# Nanobody design against a Chloroflexota DUF4258 protein

The target was a DUF4258 domain-containing protein from a Chloroflexota bacterium.

Target sequence: MELDYSDHALFRMRRRLISAESVEAVVDAPGLRVPDRNDPTIERFFGRYSLDDDRVLRVAVNTTASPWRIVTVFFDHRMRGRL

Starting nanobody, numbered sequentially along the chain: QVQLQESGGGLVQAGGSLTLSCAVSGLTFSTVVMGWFRQAPGKEREFVAAINRKGDRAYYTDSVKGRFTISRDNAKNTVFLQMNSLKPEDTAVYYCAATPNSGLALLSSPRVYKYWGQGTQVTVSS

Backbone model:
């Protein structure tokens, strides 16, 4: 899967030690995928990150771009235990 | 030098049960995540289950949830796959595999696993 990464997403991934492989995996097979409430070009993809804990990775993706563009990535604390 | 050896495969009737074992040597067992994969004739190797280093968390492919249980005994360097309510579509060669990687989304990919066993045949008859 080819994905385009914003500078903001790359900065957060570097800071939080989030691998591109993990982002790609969540985008490819999310546990939850919903439209963004404020930006119609954005969808939010959620998936569990590690077998050692219940952290959930949230990936905001511009699905109207070609290739799809990763806008931001972070761990969503409110989703822990729900996926 | 690292060796993974599966055992416990065989022929079983639909609805039956089998326990697969995988003995691991040549590495520090407590540092690896263990997984089971399977490959039916003419199909690609597919993910079945994975268990973390401590043995207290597991992840399963949807088609086996509720029927299969992965477990490990770190004192004996062994990982197990308990297979219940077996169906003909579970027929495959089953492989155990090991990786130092704990990234959950990555564990379903065969490419993440560094060490592989030779496989054990499971055949489920109707």
């Amino acid at each position: 899967m080819e994905l385009d990464y914003s500078d903001h997403a790359l900065f957060r991934m570097r800071r939080r030690l989030i691998s591109a492989e993990s982002v790609e995996a969540v985008v490819d097979a999310p546990g939850l995928r919903v439209p963004d409430r404020n930006d119609p070009t954005i969808e939010r993809f959620f998936g569990r990150y590690s077998l050692d804990d219940d952290r959930v990775l949230r990936v905001a993706v511009n699905t109207t771009a070609s290739p799809w563009r990763i806008v931001t990535v972070f761990f969503d604390h409110r989703m822990r235990g729900r996926l | 030098q690292v060796q993974l050896q599966e055992s416990g495969g065989g022929l079983v009737q639909a609805g039956g049960s089998l326990t697969l074992s995988c003995a691991v040597s040549g590495l520090t067992f407590s540092t690896v995540v263990m997984g089971w994969f399977r490959q039916a004739p003419g199909k690609e190797r597919e993910f079945v289950a994975a268990i973390n280093r401590k043995g207290d968390r597991a992840y399963y492919t949807d088609s086996v949830k509720g029927r299969f249980t992965i477990s490990r005994d770190n004192a004996k360097n062994t990982v197990f796959l308990q297979m219940n309510s077996l169906k003909p579509e579970d027929t495959a060669v089953y492989y155990c595999a090991a990786t130092p990687n704990s990234g959950l989304a990555l564990l379903s990919s065969p490419r993440v696993y560094k060490y592989w066993g030779q496989g054990t045949q499971v055949t489920v008859s109707s």

None of these binders was made or assayed, so every structure and binding effect is a computed prediction.

## The CDR3 and CDR2 loops

In the first trial, p.Ser102Lys in the binder's CDR3, predicted affinity fell relative to the starting design. Neither version settled into a reliable position on the target, so no contact could explain the difference. The starting design remained the running best.

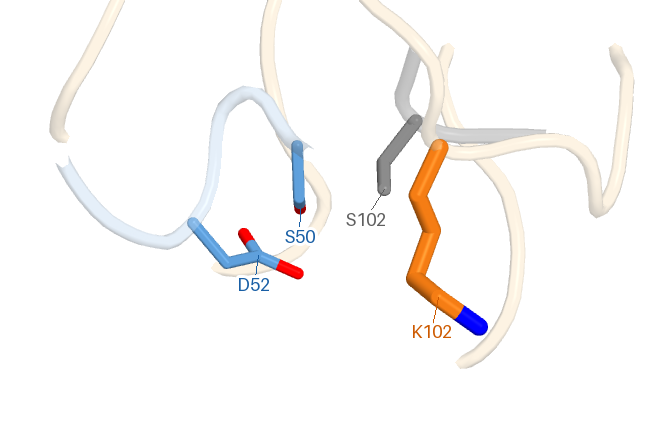
p.Ser102Lys near target Ser50 and Asp52, with the old binder laid onto the new pose; close-ups show old side chains in gray, new ones in orange and target residues in blue. Here and below, any dashes link polar atoms that lie close in one sampled model; a bond that most other predictions lack is treated as absent in the text.

The binder with p.Arg53Asn in CDR2 and p.Ser102Gln and p.Leu104His in CDR3 was predicted to underperform the running best. It gave up a positive charge and an aliphatic side chain, but its placement was still uncertain and the loss could not be traced to any one change.

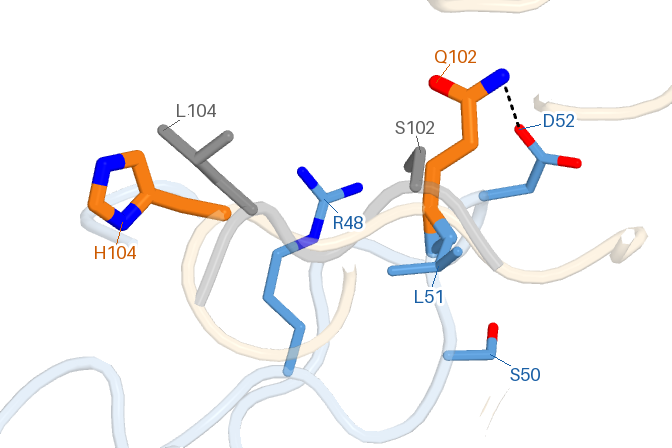
p.Ser102Gln and p.Leu104His near target Arg48 and Ser50 to Asp52, with the old binder laid onto the new pose.

For p.Asn52Leu, p.Leu104Glu and p.Ala105Met together, weaker binding was predicted. This trial made CDR2 more hydrophobic and put an acid in CDR3, again without a dependable docking arrangement to interpret.

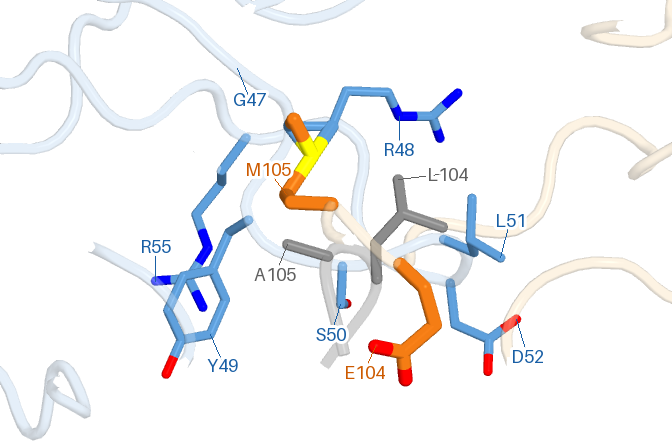
p.Leu104Glu and p.Ala105Met near target Gly47 to Asp52 and Arg55.

With p.Ser102Arg, the running best was expected to remain the better binder. Like lysine, arginine replaced a small hydroxyl with a long cationic side chain and left the binding mode unresolved. None of these changes was carried forward.

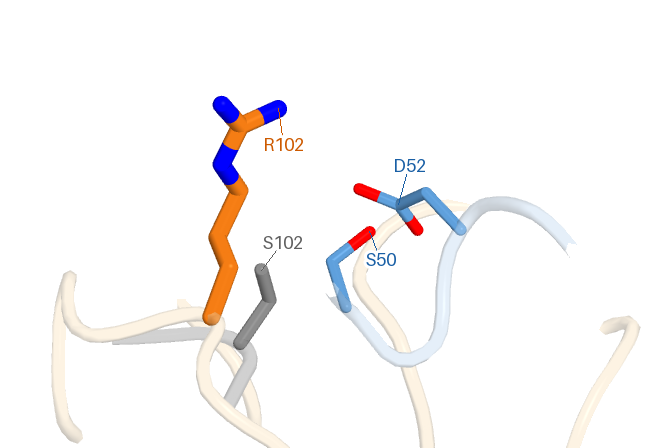
p.Ser102Arg near target Ser50 and Asp52, with the old binder laid onto the new pose.

For the p.Gly103Val variant, predicted affinity rose sharply. The binder now took up a well-defined position, with its Val103 against target Tyr49. Valine offers an aromatic ring a compact hydrophobic partner, and its branched side chain restricts a backbone that glycine leaves flexible; either effect might have helped CDR3 settle. This variant became the running best.

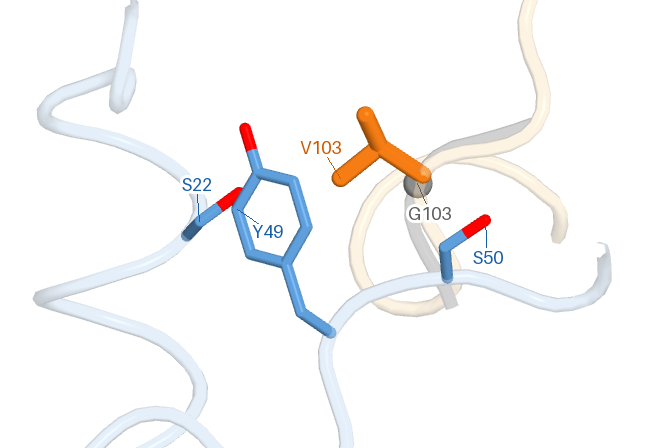
p.Gly103Val with target Ser22, Tyr49 and Ser50.

## The target segment from Arg48 to Asp54

The binder with p.Asn52His, p.Arg57Asn and p.Ala105Arg was predicted to underperform the running best by a wide margin. In the running best, binder Asn52 hydrogen-bonded to the backbone of target Leu51 and lay against both Leu51 and Asp52. Binder Arg57 rested on target Leu51 and Asp53, though close to the like charge of target Arg48, while binder Ala105 just grazed the target helix at Glu21, Ser22 and Ala25. The variant could no longer be placed reliably, and any of the changes might have been responsible.

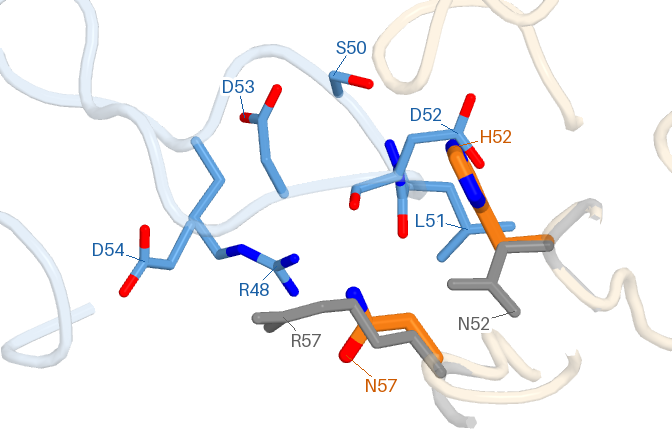
p.Arg57Asn and p.Asn52His near target Arg48 and Ser50 to Asp54, with the variant laid onto the earlier design's pose.

For p.Asn52Phe alone, much weaker binding was the predicted result. The defined binding mode disappeared here too. Phenylalanine is bulky and has no side-chain hydrogen-bonding group, which suggested that a small polar residue was better suited to the exposed backbone of target Leu51.

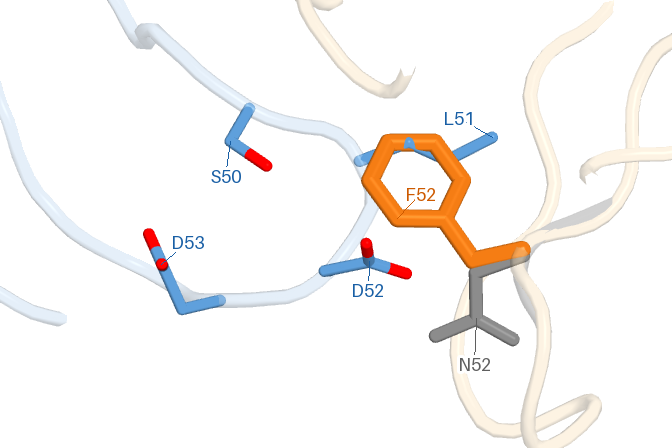
p.Asn52Phe near target Ser50 to Asp53, with the variant laid onto the earlier design's pose.

Against p.Ser102Phe, p.Leu104Val and p.Leu106His combined, the running best was expected to be by far the better binder. Binder Ser102 had hydrogen-bonded to target Ser50 and Asp52 and paired its backbone with that of target Leu51. Binder Leu104 had stretched across target Arg48 to Leu51, making a main-chain hydrogen bond with Tyr49, and binder Leu106 had leaned on target Glu21. The variant had no trustworthy placement. Losing the serine hydroxyl and shortening the leucine were both plausible causes, but the trial separated none of the changes.

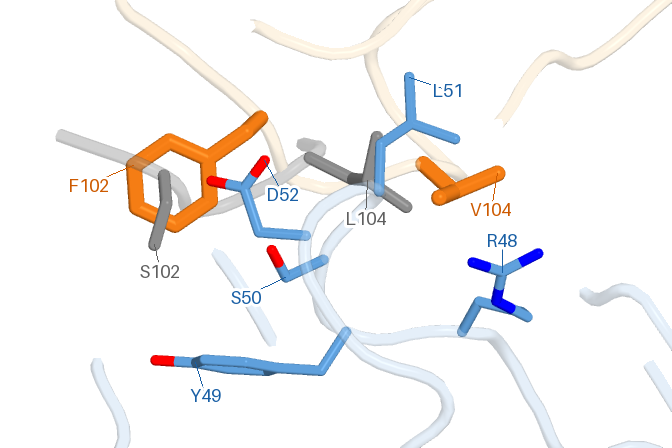
p.Leu104Val and p.Ser102Phe with target Arg48 to Asp52.

For the p.Arg57Pro variant, predicted affinity fell steeply, and the docking became uncertain. Proline removed the unfavorable charge near target Arg48, but also the long side chain that had reached target Leu51 and Asp53. Arginine probably suited this acidic loop despite the nearby repulsion, although proline might also have distorted CDR2.

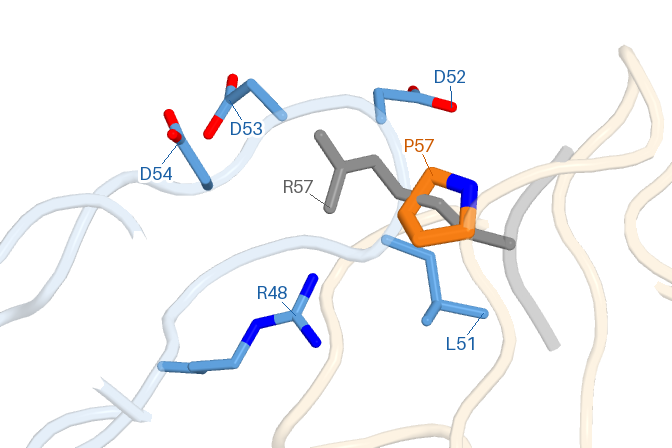
p.Arg57Pro with target Arg48 and Leu51 to Asp54.

The binder with p.Val103Tyr was predicted to fall far short of the running best. The new tyrosine still contacted target Tyr49, while close contact with target Asp52 passed from binder Ser102 to binder Arg57. These modest shifts did not explain so large a loss, though a big ring may have fitted less comfortably than valine.

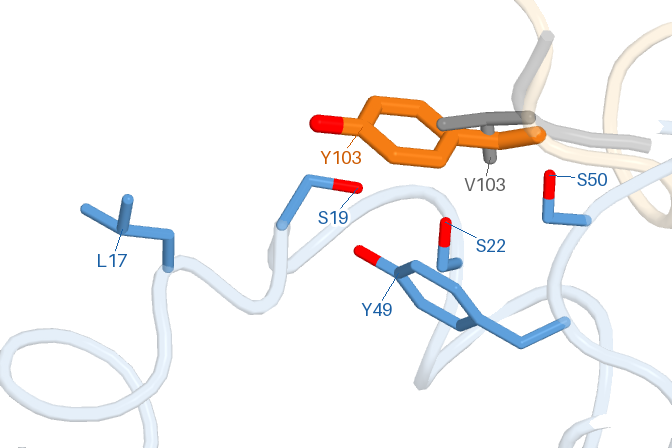
p.Val103Tyr with target Leu17, Ser19, Ser22, Tyr49 and Ser50.

For p.Leu104Gly, the computed outcome was much weaker binding. Removing the side chain that covered target Arg48 to Leu51 left the binder without a settled position. Glycine could in principle still make the main-chain hydrogen bond to target Tyr49, so the side chain's hydrophobic bulk, or its restraint on the loop, appeared to matter.

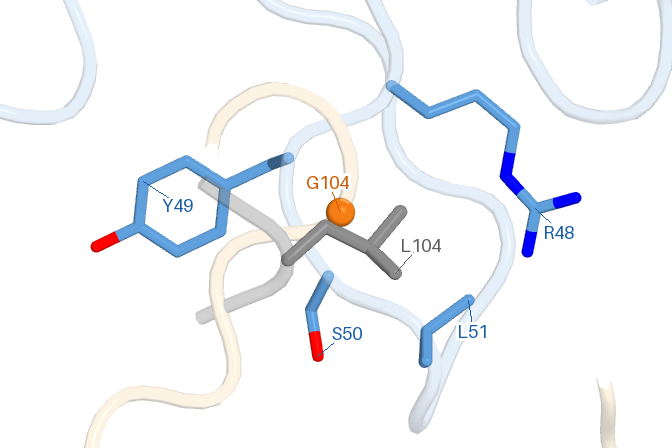
p.Leu104Gly with target Arg48, Tyr49, Ser50 and Leu51.

With p.Leu104Ile, the running best was expected to be outperformed. Isoleucine covered the same target residues and kept the main-chain bond to Tyr49, so the contacts alone did not account for the gain. It has the bulk of leucine but branches nearer the backbone, which may have improved the fit or favored an extended conformation. The change joined Val103 in the new running best.

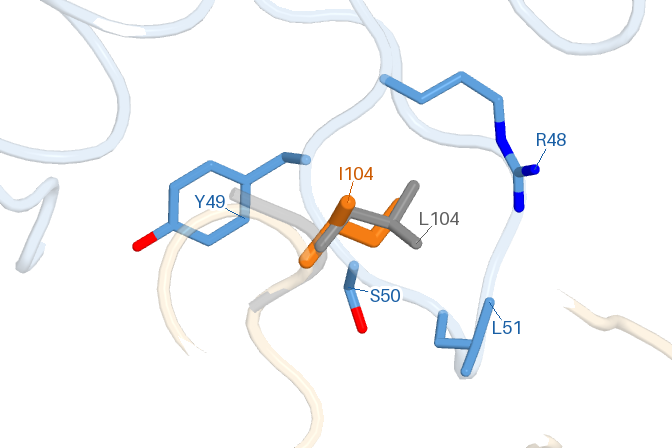
p.Leu104Ile with target Arg48, Tyr49, Ser50 and Leu51.

## The target helix and the CDR2 flank

For the p.Ala105Arg variant, predicted affinity dropped sharply. In the running best, binder Ala105 sat against target Ser22. Arginine instead reached past it to target Ala25 and hydrogen-bonded to the backbone of target Ala29. That new bond brought no net benefit, perhaps because a long, charged side chain was costly to accommodate so close to the helix.

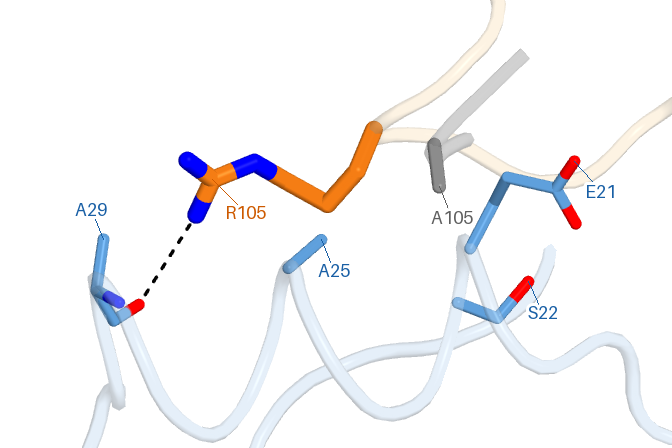
p.Ala105Arg with target Glu21, Ser22, Ala25 and Ala29.

The binder with p.Ile51Phe, p.Asn52Asp and p.Arg57Ile was predicted to do far worse than the running best. Binder Ile51 had only brushed target Leu51, whereas binder Asn52 bonded to that residue's backbone and binder Arg57 lay along target Leu51, Asp53 and Asp54. The variant's placement was unresolved. Adding an acid and removing a base beside a run of target aspartates looked electrostatically unfavorable, though no single change could be blamed.

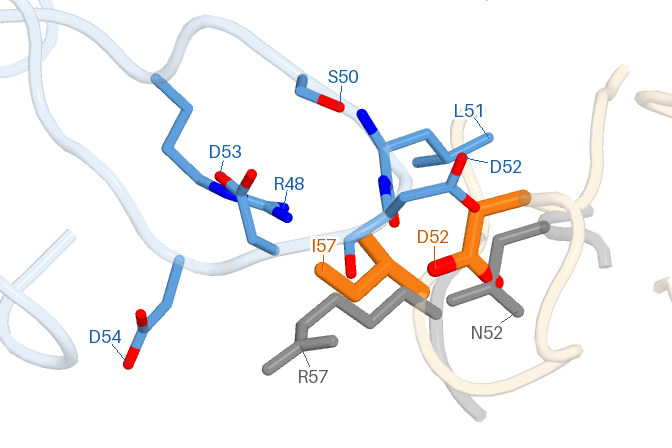
p.Arg57Ile and p.Asn52Asp near target Arg48 and Ser50 to Asp54, with the variant laid onto the earlier design's pose.

For p.Asp56Ser, the prediction was essentially unchanged binding. Neither residue made a persistent contact with the target, which probably explained why removing this CDR2 charge mattered so little. The running best kept Asp56.

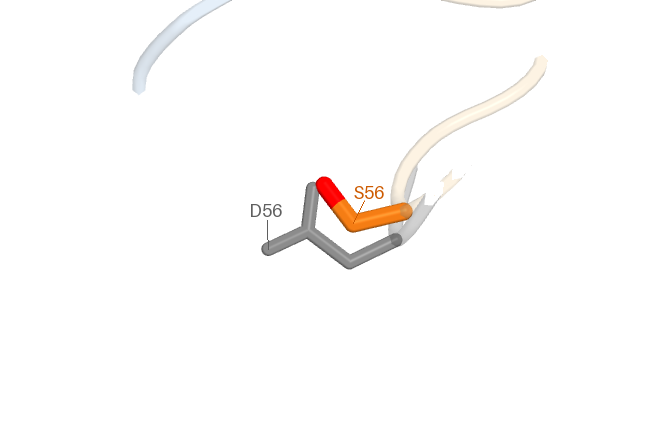
p.Asp56Ser, with no target residue close enough to be drawn.

Against p.Asn52Val, p.Arg57Asn and p.Ile104Glu together, the running best was expected to be much the stronger binder. All three binder positions had touched target Leu51, and the variant no longer docked in a definite way. It had lost the asparagine's amide and the arginine's reach while putting a charge in place of a hydrophobic side chain, so several explanations remained open.

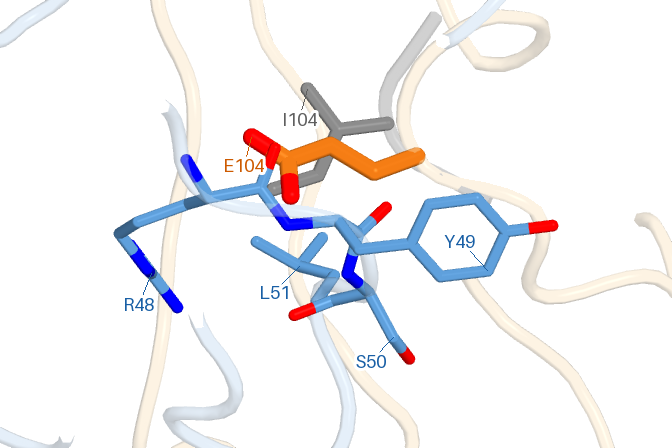
p.Ile104Glu near target Arg48 to Leu51, with the variant laid onto the earlier design's pose.

For the variant combining p.Ala58Thr, p.Ala105Gly and p.Ser108Leu, predicted affinity rose greatly. Binder Ala58 had only skimmed target Leu51, whereas Thr58 hydrogen-bonded through its backbone to Arg48 in the target's strand. Binder Gly105 traded alanine's contact with target Ser22 for light touches on the helix and Tyr49. Binder Leu108 rested on target Ala25, a small hydrophobic patch that serine had not engaged.

Elsewhere, binder Arg57 was no longer close to the like charge of target Arg48. Binder Asn52 lost its contact with target Asp52, and binder Ser102 lost its side-chain hydrogen bond to target Ser50. The added hydrophobic contact, the backbone bond and the eased repulsion could each have contributed, but none was isolated. All three changes entered the running best.

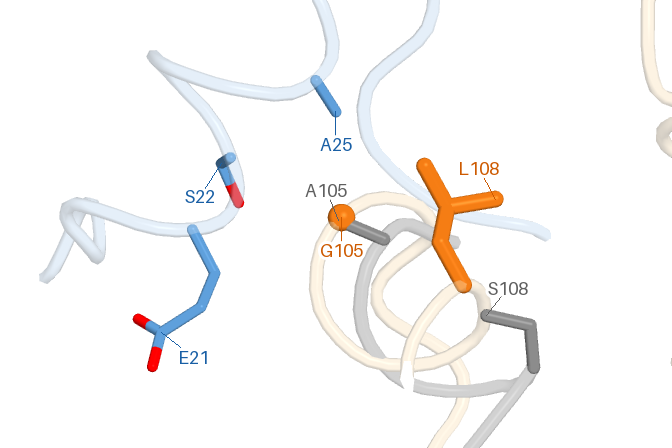
p.Ala105Gly and p.Ser108Leu with target Glu21, Ser22 and Ala25.

The binder with p.Leu108Phe was predicted to underperform the running best. Phenylalanine still lay against target Ala25, so no lost contact explained the decline. A rigid, flat ring may have matched this part of the helix less well than leucine, which was retained.

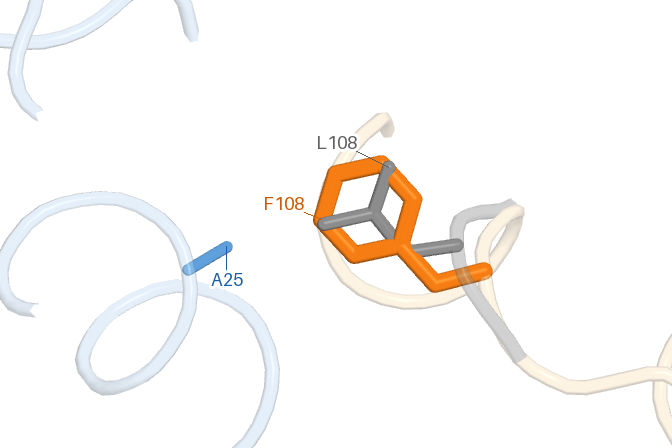
p.Leu108Phe with target Ala25.

For p.Val103Lys, much weaker binding was expected. Lysine maintained the contact with target Tyr49, as tyrosine had, so touching that ring was evidently not enough. Taken with the results for glycine and tyrosine, this suggested a preference for a compact, branched, nonpolar side chain. Valine stayed.

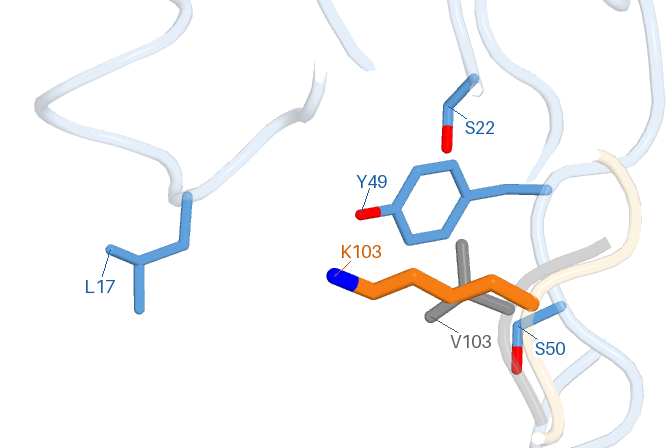
p.Val103Lys with target Leu17, Ser22, Tyr49 and Ser50.

## The whole interface

The best design overall carried p.Ala58Thr, p.Gly103Val, p.Leu104Ile, p.Ala105Gly and p.Ser108Leu. It had a confidently modelled interface and was predicted to bind far better than the starting nanobody.

Final sequence: QVQLQESGGGLVQAGGSLTLSCAVSGLTFSTVVMGWFRQAPGKEREFVAAINRKGDRTYYTDSVKGRFTISRDNAKNTVFLQMNSLKPEDTAVYYCAATPNSVIGLLLSPRVYKYWGQGTQVTVSS

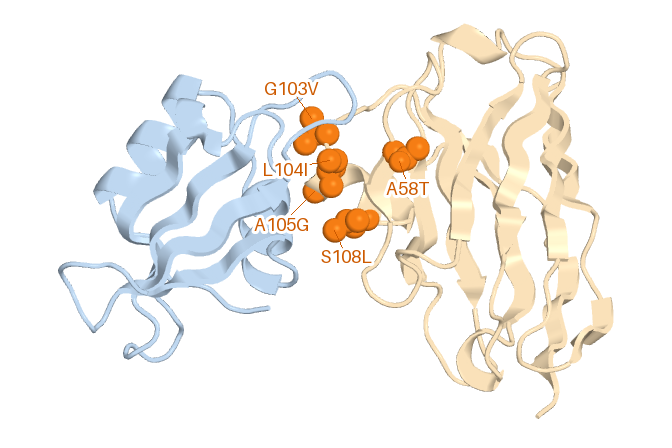
The final complex, with the target in pale blue, the binder in pale orange and the side chains that differ from the start as orange spheres.

The predictions favored a CDR3 laid along target Arg48 to Asp52, held by main-chain hydrogen bonds from binder Ser102 to target Leu51 and from binder Ile104 to target Tyr49. Position 102 did best as serine, whose hydroxyl also bonded to target Asp52. Position 103 favored valine against target Tyr49, and position 104 a full-sized aliphatic side chain, with isoleucine ahead of leucine. Binder Leu107 added cover over target Leu51.

Along the target helix, the favored arrangement was a very small residue at binder position 105, with Leu106 against target Glu21 and Leu108 against target Ala25. In CDR2, it was polar and basic side chains facing the acidic loop: Asn52 bonded to the backbone of target Leu51, Arg53 formed a salt bridge with target Asp52, and Arg57 lay along target Leu51 to Asp53. The backbone of binder Thr58 engaged target Arg48, while position 56 appeared to matter little.

The predictions argued against aromatic rings at binder positions 52, 103 and 108, long cationic side chains at 102, 103 and 105, glycine at 103 or 104, and proline at 57. Acids at 52 or 104 appeared only in combined changes, so the case against them was less certain. Overall, the models favored close-fitting aliphatic side chains around backbone hydrogen bonds over larger residues that merely reached the target.